Engineer: The target is the NIF system FeS cluster assembly NifU C-terminal domain-containing protein from Myxococcia: MTGDNETRRRLEAALDRLRPGLLRDGGNAELLGVGADGTVKLEMQGACATCPAQAVTLRHAVEPLLREAVPSVSAVVPVSGDPTPLDI

The starting nanobody, numbered sequentially rather than by an antibody scheme, is: QVQLQESGGGLVQPGGSLRLSCAASGRISSISEMSWFRQAPGKEREFVAVAIRFLGRTFYADSVQGRFTVSRDDAKNTVYLQMNSLKPEDTAVYYCAINARLSDGEWRAYWGQGTQVTVSA

Structure prediction before any mutation:
Amino acid sequence: MTGDNETRRRLEAALDRLRPGLLRDGGNAELLGVGADGTVKLEMQGACATCPAQAVTLRHAVEPLLREAVPSVSAVVPVSGDPTPLDI
Amino acid sequence: QVQLQESGGGLVQPGGSLRLSCAASGRISSISEMSWFRQAPGKEREFVAVAIRFLGRTFYADSVQGRFTVSRDDAKNTVYLQMNSLKPEDTAVYYCAINARLSDGEWRAYWGQGTQVTVSA
Repeated sequence: MTGDNETRRRLEAALDRLRPGLLRDGGNAELLGVGADGTVKLEMQGACATCPAQAVTLRHAVEPLLREAVPSVSAVVPVSGDPTPLDI
Repeated sequence: QVQLQESGGGLVQPGGSLRLSCAASGRISSISEMSWFRQAPGKEREFVAVAIRFLGRTFYADSVQGRFTVSRDDAKNTVYLQMNSLKPEDTAVYYCAINARLSDGEWRAYWGQGTQVTVSA
């Protein structure tokens, strides 16, 4: 039986595939945790926190990548210090 | 400060094409994403398309996939939306939006004032 540490390790590895591009553009996303319902919480940082299409990027690029690594992922939820003015 | 100017909207028959442009001006050091949204009367603003620099990829709403193409010209700080096979349900005000870093180093979202697209027989 794999535990939460293995799940976290797989999610971190998947995020690292995006991280060079994120860092180049002055942004980042950090894994805060994974809920029992499969919800992954990410802290959106820098440029990523202010993107008008943040929800689309999460849904179409980030979530599929994380679900590929951990099939039980059901959703990806952004968390930031300030709410973005994103209106999707 | 940053200003966005959309252009290229208008009236077109179903099946027709339009190309929207949105030029960003101001002291911009970097633009991380350039996107299009739209809002029809009585509806919430909805996502249409985005070009994301750090991914080198584009994404589209399901309703426009295969018909619309977003592209960006970073030398001109301009995003385009090529709209083909237009349908009456594409009728809306189209807004461009960018996520940009100014010379002060802060990232902010900026929105245009919108351009009307009307598709009617």

Analyst: Every structure and outcome here is a computed prediction, not a laboratory measurement.

Engineer: Does E33Q+L55V reduce binding to the target?

Analyst: The binder's Glu33, in CDR1, rests against target Cys51, Pro52 and Ala53, while its Leu55, in CDR2, grazes target Leu18, Thr57 and Ala61. The pair does reduce predicted binding, so the starting design stays. The variant cannot be placed reliably, and either change could be responsible.

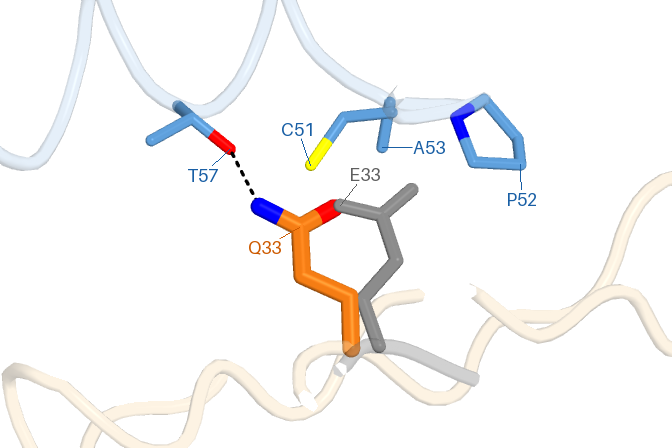
E33Q is shown beside target Cys51, Pro52 and Ala53, with the old side chain gray, the new one orange and target residues blue. Here and below, any dashes link polar atoms that lie close in one sampled model; a bond that most other predictions lack is treated as absent in the text.

Engineer: What happens to binding when the binder carries S35T+I98T?

Analyst: Its Ser35 in CDR1 and Ile98 in CDR3 both just reach target Pro52. Predicted binding deteriorates, and neither change is kept. No dependable bound arrangement emerges, and such faint original contacts don't explain the loss.

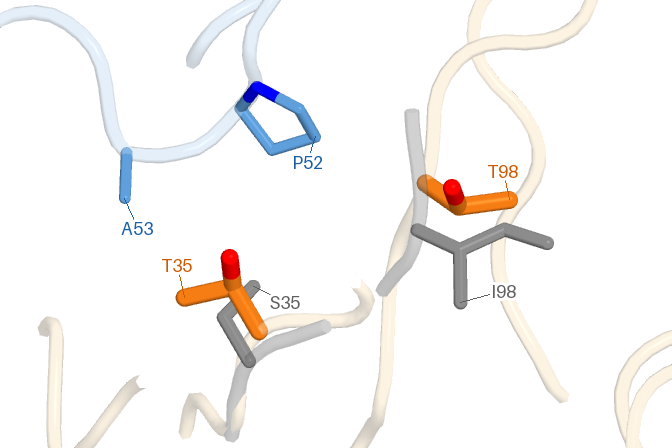
S35T+I98T is overlaid on the earlier pose, near target Pro52 and Ala53.

Engineer: Imagine a version that differs from the running best only by E33Q+I52Y. How would its affinity compare?

Analyst: Binder Glu33 lies against target Cys51, Pro52 and Ala53, and CDR2's Ile52 against target Thr57. Predicted affinity is higher, making this the running best.

Gln33 keeps the contact with target Cys51 and hydrogen-bonds to the target's Ala47 backbone, while Tyr52 both touches and hydrogen-bonds to Thr57. Binder Arg53 trades its packing and salt bridge with target Asp25 for a backbone hydrogen bond, and binder Ser32 bonds to Asp25's backbone. Binder Phe54 gains target Arg24 and loses Gly21. The added hydrogen bonds plausibly help, though neither change can be credited alone.

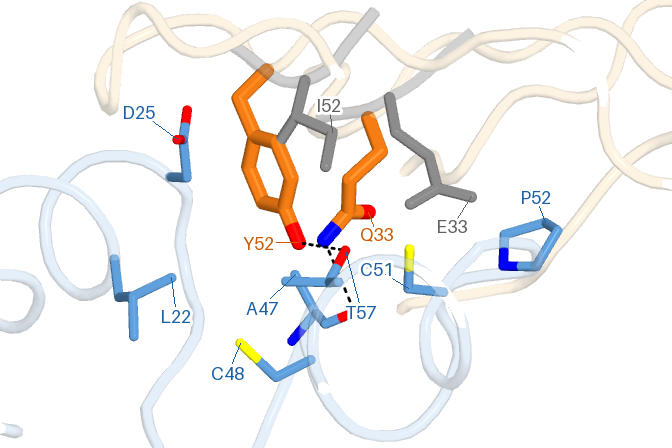
E33Q+I52Y is shown with target Asp25, Ala47, Cys51 and Thr57.

Engineer: Does F54L+R57I make this a weaker binder?

Analyst: In CDR2, Phe54 leans on target Arg24 and Asp25, with a backbone hydrogen bond to the latter, and Arg57 brushes target Leu18 and Ala61. The variant is predicted to be far weaker and is dropped. Its placement is uncertain. Losing the flat aromatic ring may matter, but that effect can't be separated from losing the arginine.

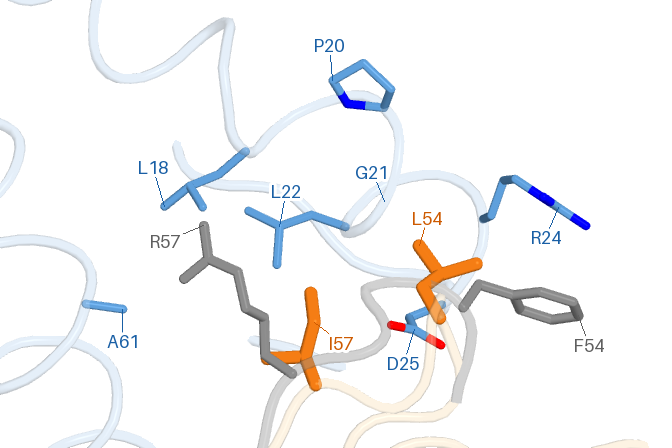
F54L+R57I is overlaid on the earlier pose, near target Leu18, Arg24, Asp25 and Ala61.

Engineer: Is S35D+F54Y neutral as far as binding goes?

Analyst: Binder Ser35 hardly reaches target Ala53, while binder Phe54 sits against target Arg24 and Asp25. The pair is predicted to be highly detrimental, so the running best stands. There is no trustworthy complex to inspect. A carboxylate or an extra hydroxyl can be costly when shielded from water without a partner, which might apply to either change.

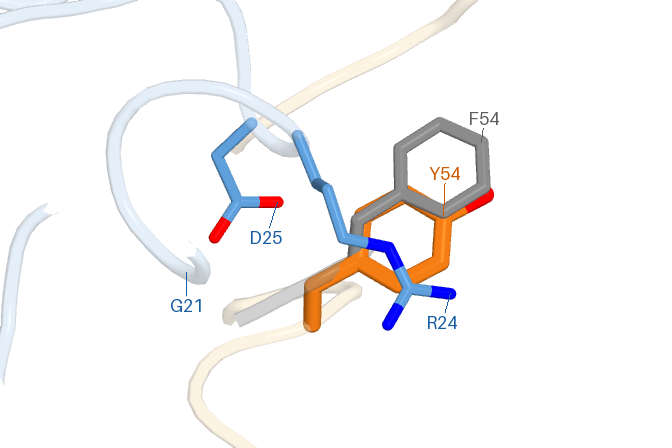
F54Y is shown beside target Gly21, Arg24 and Asp25.

Engineer: Can you assess whether L55V alone makes a better or a worse binder?

Analyst: Binder Leu55 now nestles against target Leu18 and Gly21, and its backbone hydrogen-bonds to target Asp25. The prediction is a worse binder, so leucine stays. Valine makes no consistent target contact, probably because it lacks leucine's reach and shape at this helix.

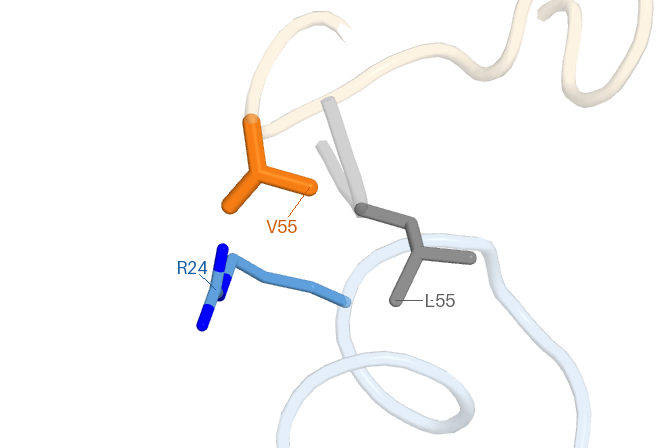
L55V is shown near target Arg24, with the old binder overlaid on the new pose.

Engineer: Does R53S reduce binding to the target?

Analyst: Arg53, in CDR2, engages target Asp25 through a backbone hydrogen bond. The change does reduce predicted binding and is set aside. Serine preserves that bond, but binder Leu55 loses touch with target Leu18 and Gly21. Arginine may therefore help indirectly, by positioning the loop.

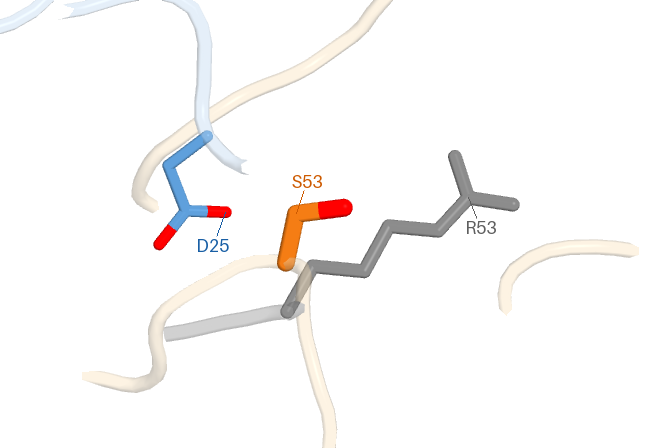
R53S is shown beside target Asp25.

Engineer: What happens to binding when the binder carries W107I?

Analyst: Trp107, in CDR3, spreads across target Gly26, Gly46, Ala47 and Thr50. Predicted binding deteriorates sharply, so tryptophan stays. The variant finds no convincing position on the target. Glycines leave backbone exposed, and a broad, flat indole probably covers that surface much better than a small branched side chain.

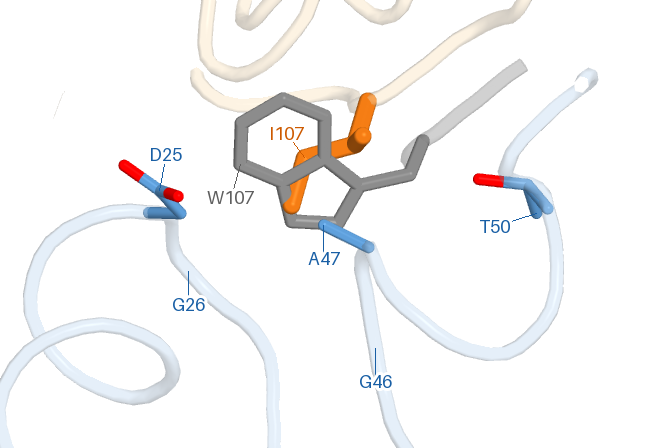
W107I is shown with target Gly26, Gly46, Ala47 and Thr50.

Engineer: Suppose the only difference from the running best is L55I. How would affinity compare?

Analyst: Binder Leu55 still touches target Leu18 and Gly21 and bonds through its backbone to Asp25. Predicted affinity is lower, and the change is dropped. Isoleucine retains only the Gly21 contact. Since the two residues are isomers, the site appears to depend on shape as well as hydrophobicity.

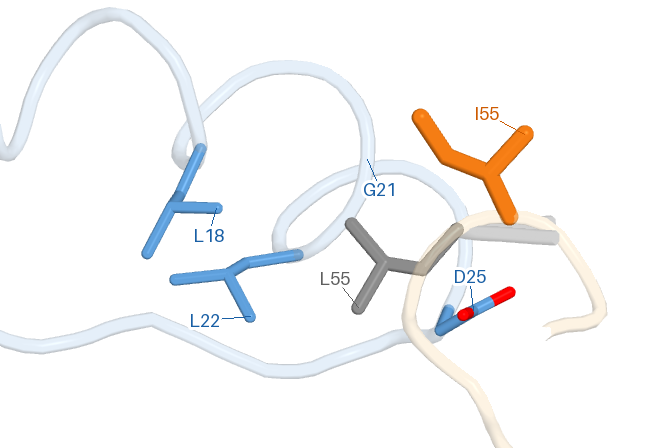
L55I is shown beside target Leu18, Gly21, Leu22 and Asp25.

Engineer: Does F59I+N99P make this a weaker binder?

Analyst: CDR2's Phe59 touches target Ala61. CDR3's Asn99 rests on target Thr50 and hydrogen-bonds to it and to the target's Ala47 backbone. The variant is predicted to be stronger and becomes the running best.

Ile59 meets target Val56 and His60, and Pro99 fits against target Ala47, Cys51 and Pro52. Binder Leu55 gains target Leu22, while binder Trp107 loses target Thr50. Nonpolar packing seems to outweigh the lost hydrogen bonds, and proline may stiffen CDR3, but the two contributions aren't separated.

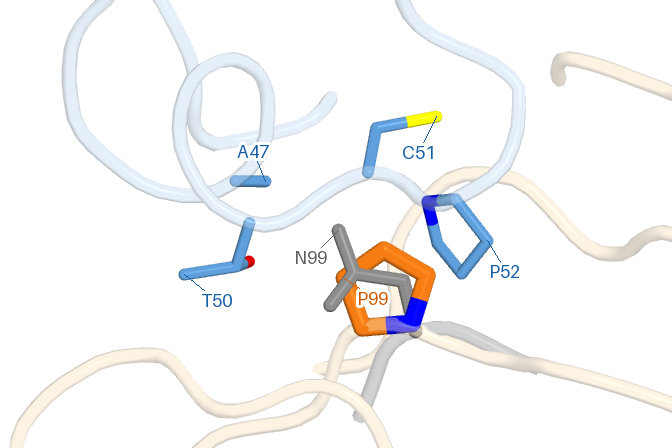
N99P is shown with target Ala47, Thr50, Cys51 and Pro52.

Engineer: Is Y52E+F54V neutral for binding?

Analyst: Binder Tyr52 touches target Asp25 and Thr57, hydrogen-bonding to the latter. Binder Phe54 covers target Gly21, Arg24 and Asp25 and keeps its backbone bond to Asp25. The pair is predicted to be severely detrimental and is discarded. With no reliable placement, I can only infer that removing both rings sacrifices packing, and that the target's Asp25 may repel glutamate.

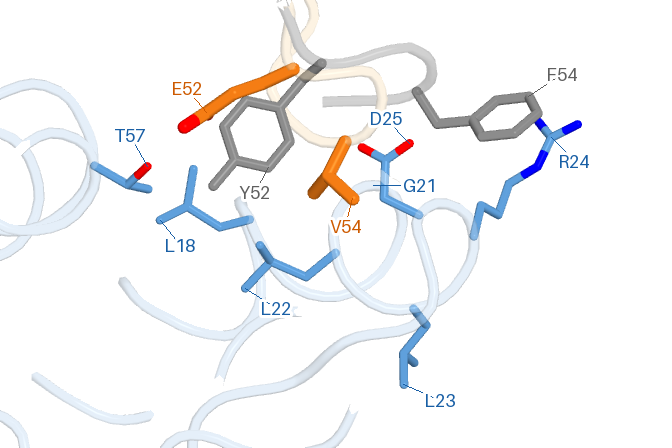
Y52E+F54V is overlaid on the earlier pose, near target Gly21, Arg24, Asp25 and Thr57.

Engineer: Would you judge W107N to give a better or a worse binder?

Analyst: Binder Trp107 now lies over target Gly26, Gly46 and Ala47. The prediction is a far worse binder, leaving the running best unchanged. How this variant would sit is unclear. A smaller polar residue fares badly just as a smaller nonpolar one does, suggesting that the indole's breadth matters.

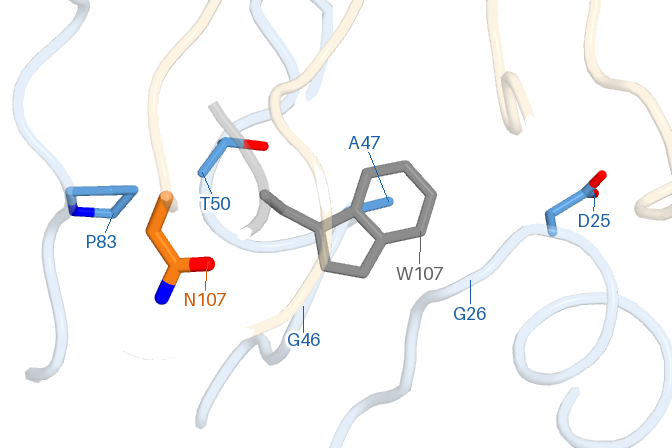
W107N is overlaid on the earlier pose, near target Gly26, Gly46 and Ala47.

Engineer: Does W107Y+R108L reduce binding to the target?

Analyst: Binder Trp107 covers that same glycine-rich patch, and its CDR3 neighbor Arg108 skims target Thr50. The pair greatly reduces predicted binding and isn't kept. No credible bound arrangement appears. Tyrosine's single ring may be too little to replace indole, although R108L could also be responsible.

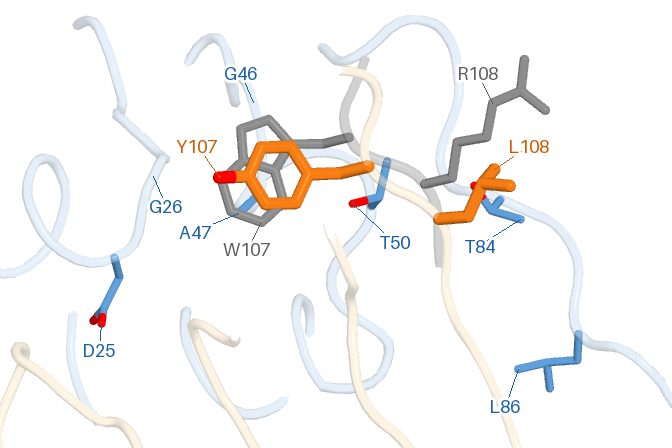
W107Y+R108L is shown with target Gly26, Gly46, Ala47 and Thr50.

Engineer: What happens to binding with R57G+A109T?

Analyst: Binder Arg57 now rests on target Ala61, and CDR3's Ala109 on target Pro52. Predicted binding deteriorates steeply, so both originals stay.

Thr109 keeps the Pro52 contact and adds hydrogen bonds to target Thr50, but Gly57 has no lasting contact. Binder Tyr52, Leu55 and Pro99 also lose their packing against target Asp25, Leu18 and Pro52, respectively. Glycine may loosen CDR2, or threonine may nudge the binder out of position. The new hydrogen bonds apparently cannot compensate.

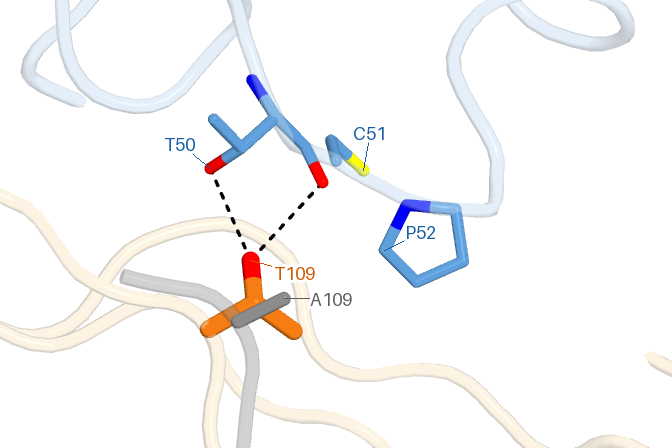
A109T is shown beside target Thr50, Cys51 and Pro52.

Engineer: Imagine the running best with only S35G+L55Y added. How would its affinity compare?

Analyst: Binder Ser35 lightly touches target Ala53. Binder Leu55 fits against target Leu18, Gly21 and Leu22, with its backbone bonded to Asp25. Predicted affinity is much lower, and the pair is dropped. The bound position is unresolved. Tyrosine may be too bulky for a site that suits leucine, while glycine could destabilize the binder's strand.

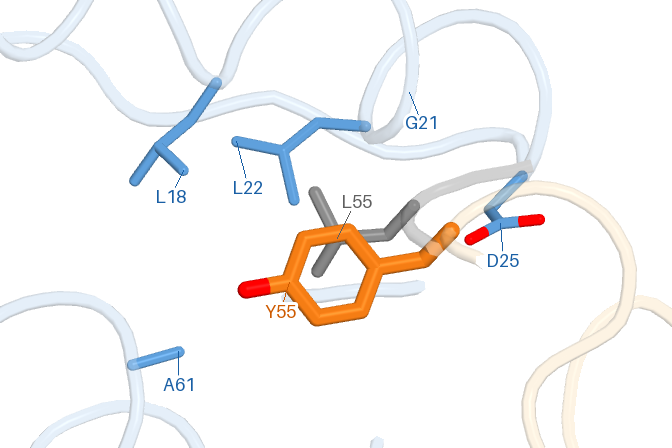
L55Y is shown with target Leu18, Gly21, Leu22 and Asp25.

Engineer: Does I59V+W107V weaken the binder?

Analyst: Its Ile59 contacts target Val56 and His60, and its Trp107 contacts target Gly26, Gly46 and Ala47. Binding is predicted to be far weaker, so the running best holds. The variant cannot be positioned with any certainty. This resembles the other tryptophan replacements, though shortening residue 59 may contribute.

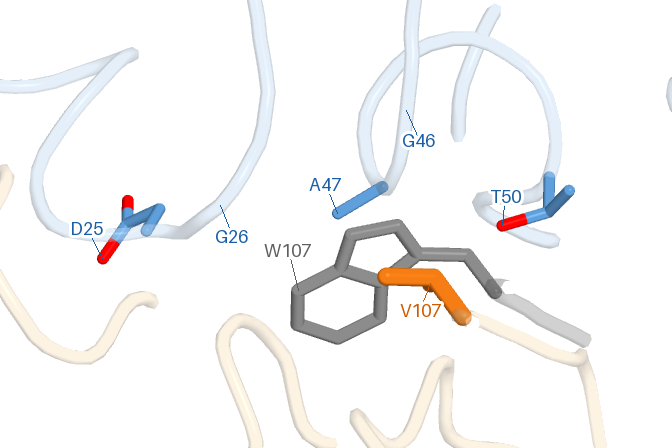
W107V is shown beside target Gly26, Gly46 and Ala47.

Engineer: Is V50L a neutral change as far as binding goes?

Analyst: Val50, in CDR2, sits against target Ala53. The change is predicted to be beneficial and joins the running best. Leu50 only grazes target Ala53, Val56 and Thr57, but the binder's framework Phe37 gains contact with Ala53. Leucine may let the neighboring surface settle more closely, though its own contacts don't explain the gain.

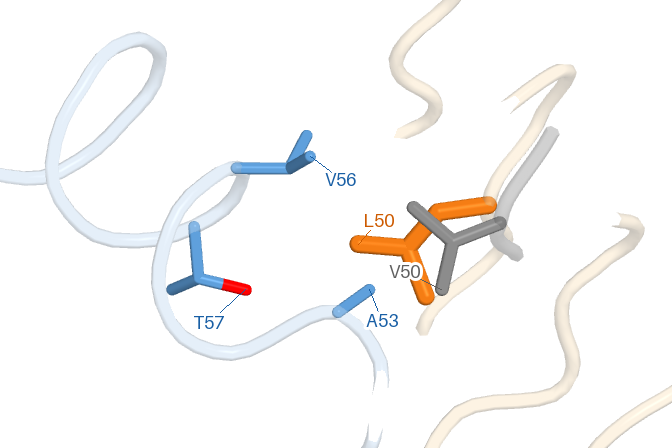
V50L is shown with target Ala53, Val56 and Thr57.

Engineer: Can you assess whether L50Y+R53K makes the binder better or worse?

Analyst: Binder Leu50 brushes target Ala53, Val56 and Thr57, and binder Arg53 has its backbone bond to target Asp25. Predicted binding is far worse, so neither change is kept. No dependable complex emerges. Tyrosine may crowd the interface, or lysine may support the loop less well than arginine.

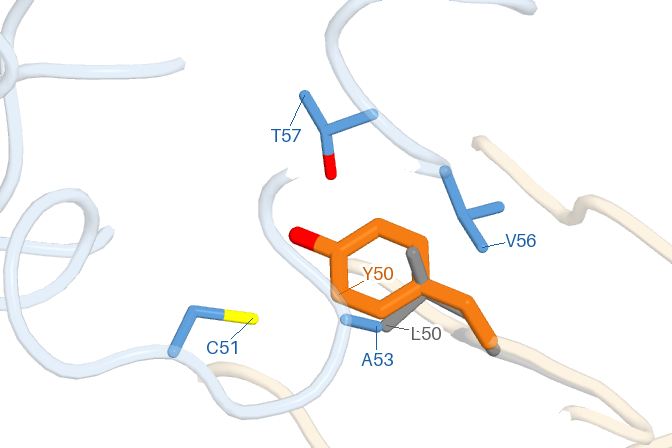
L50Y is overlaid on the earlier pose, near target Cys51, Ala53, Val56 and Thr57.

Engineer: Which design is best overall?

Analyst: The one carrying E33Q+V50L+I52Y+F59I+N99P. It is predicted to bind far better than the start, with moderate confidence in the modelled interface. Its sequence is: QVQLQESGGGLVQPGGSLRLSCAASGRISSISQMSWFRQAPGKEREFVALAYRFLGRTIYADSVQGRFTVSRDDAKNTVYLQMNSLKPEDTAVYYCAIPARLSDGEWRAYWGQGTQVTVSA

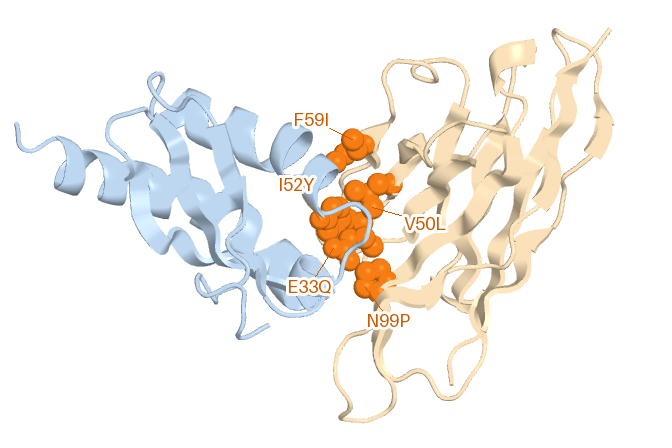
The whole final complex shows the target in pale blue and the binder in pale orange, with side chains that differ from the start as orange spheres.

Engineer: What does this target want from a binder?

Analyst: The predictions favor hydrogen bonds around target Asp25, flanked by closely fitting nonpolar side chains. The backbones of binder Arg53, Phe54 and Leu55 all bond to that aspartate, and binder Ser32 bonds to its backbone. Single changes support leucine at binder position 55, against target Leu18, Gly21 and Leu22, and arginine over serine at 53. They most strongly support tryptophan at 107, over target Gly26, Gly46 and Ala47. Phenylalanine also seems preferred at 54, though it is only ever replaced alongside another change.

Around target Pro52 and Ala53, the favored binder surface is hydrophobic: Phe37, Phe47, Ala97, Pro99, Ala109 and Trp111, with leucine preferred to valine at 50. The binder's Gln33 and Tyr52 are favored as a pair, with tyrosine offering both a ring and a hydrogen bond to target Thr57. Its Ile59 and Pro99 are likewise favored together, with isoleucine against target Val56 and His60.

The predictions argue against shrinking binder Trp107 or putting a beta-branched residue at 55. More tentatively, since the evidence comes from paired changes, they disfavor acidic residues at 35 or 52, tyrosine at 50, 54 or 55, and hydrogen bonds gained at the cost of packing across both CDR2 and CDR3.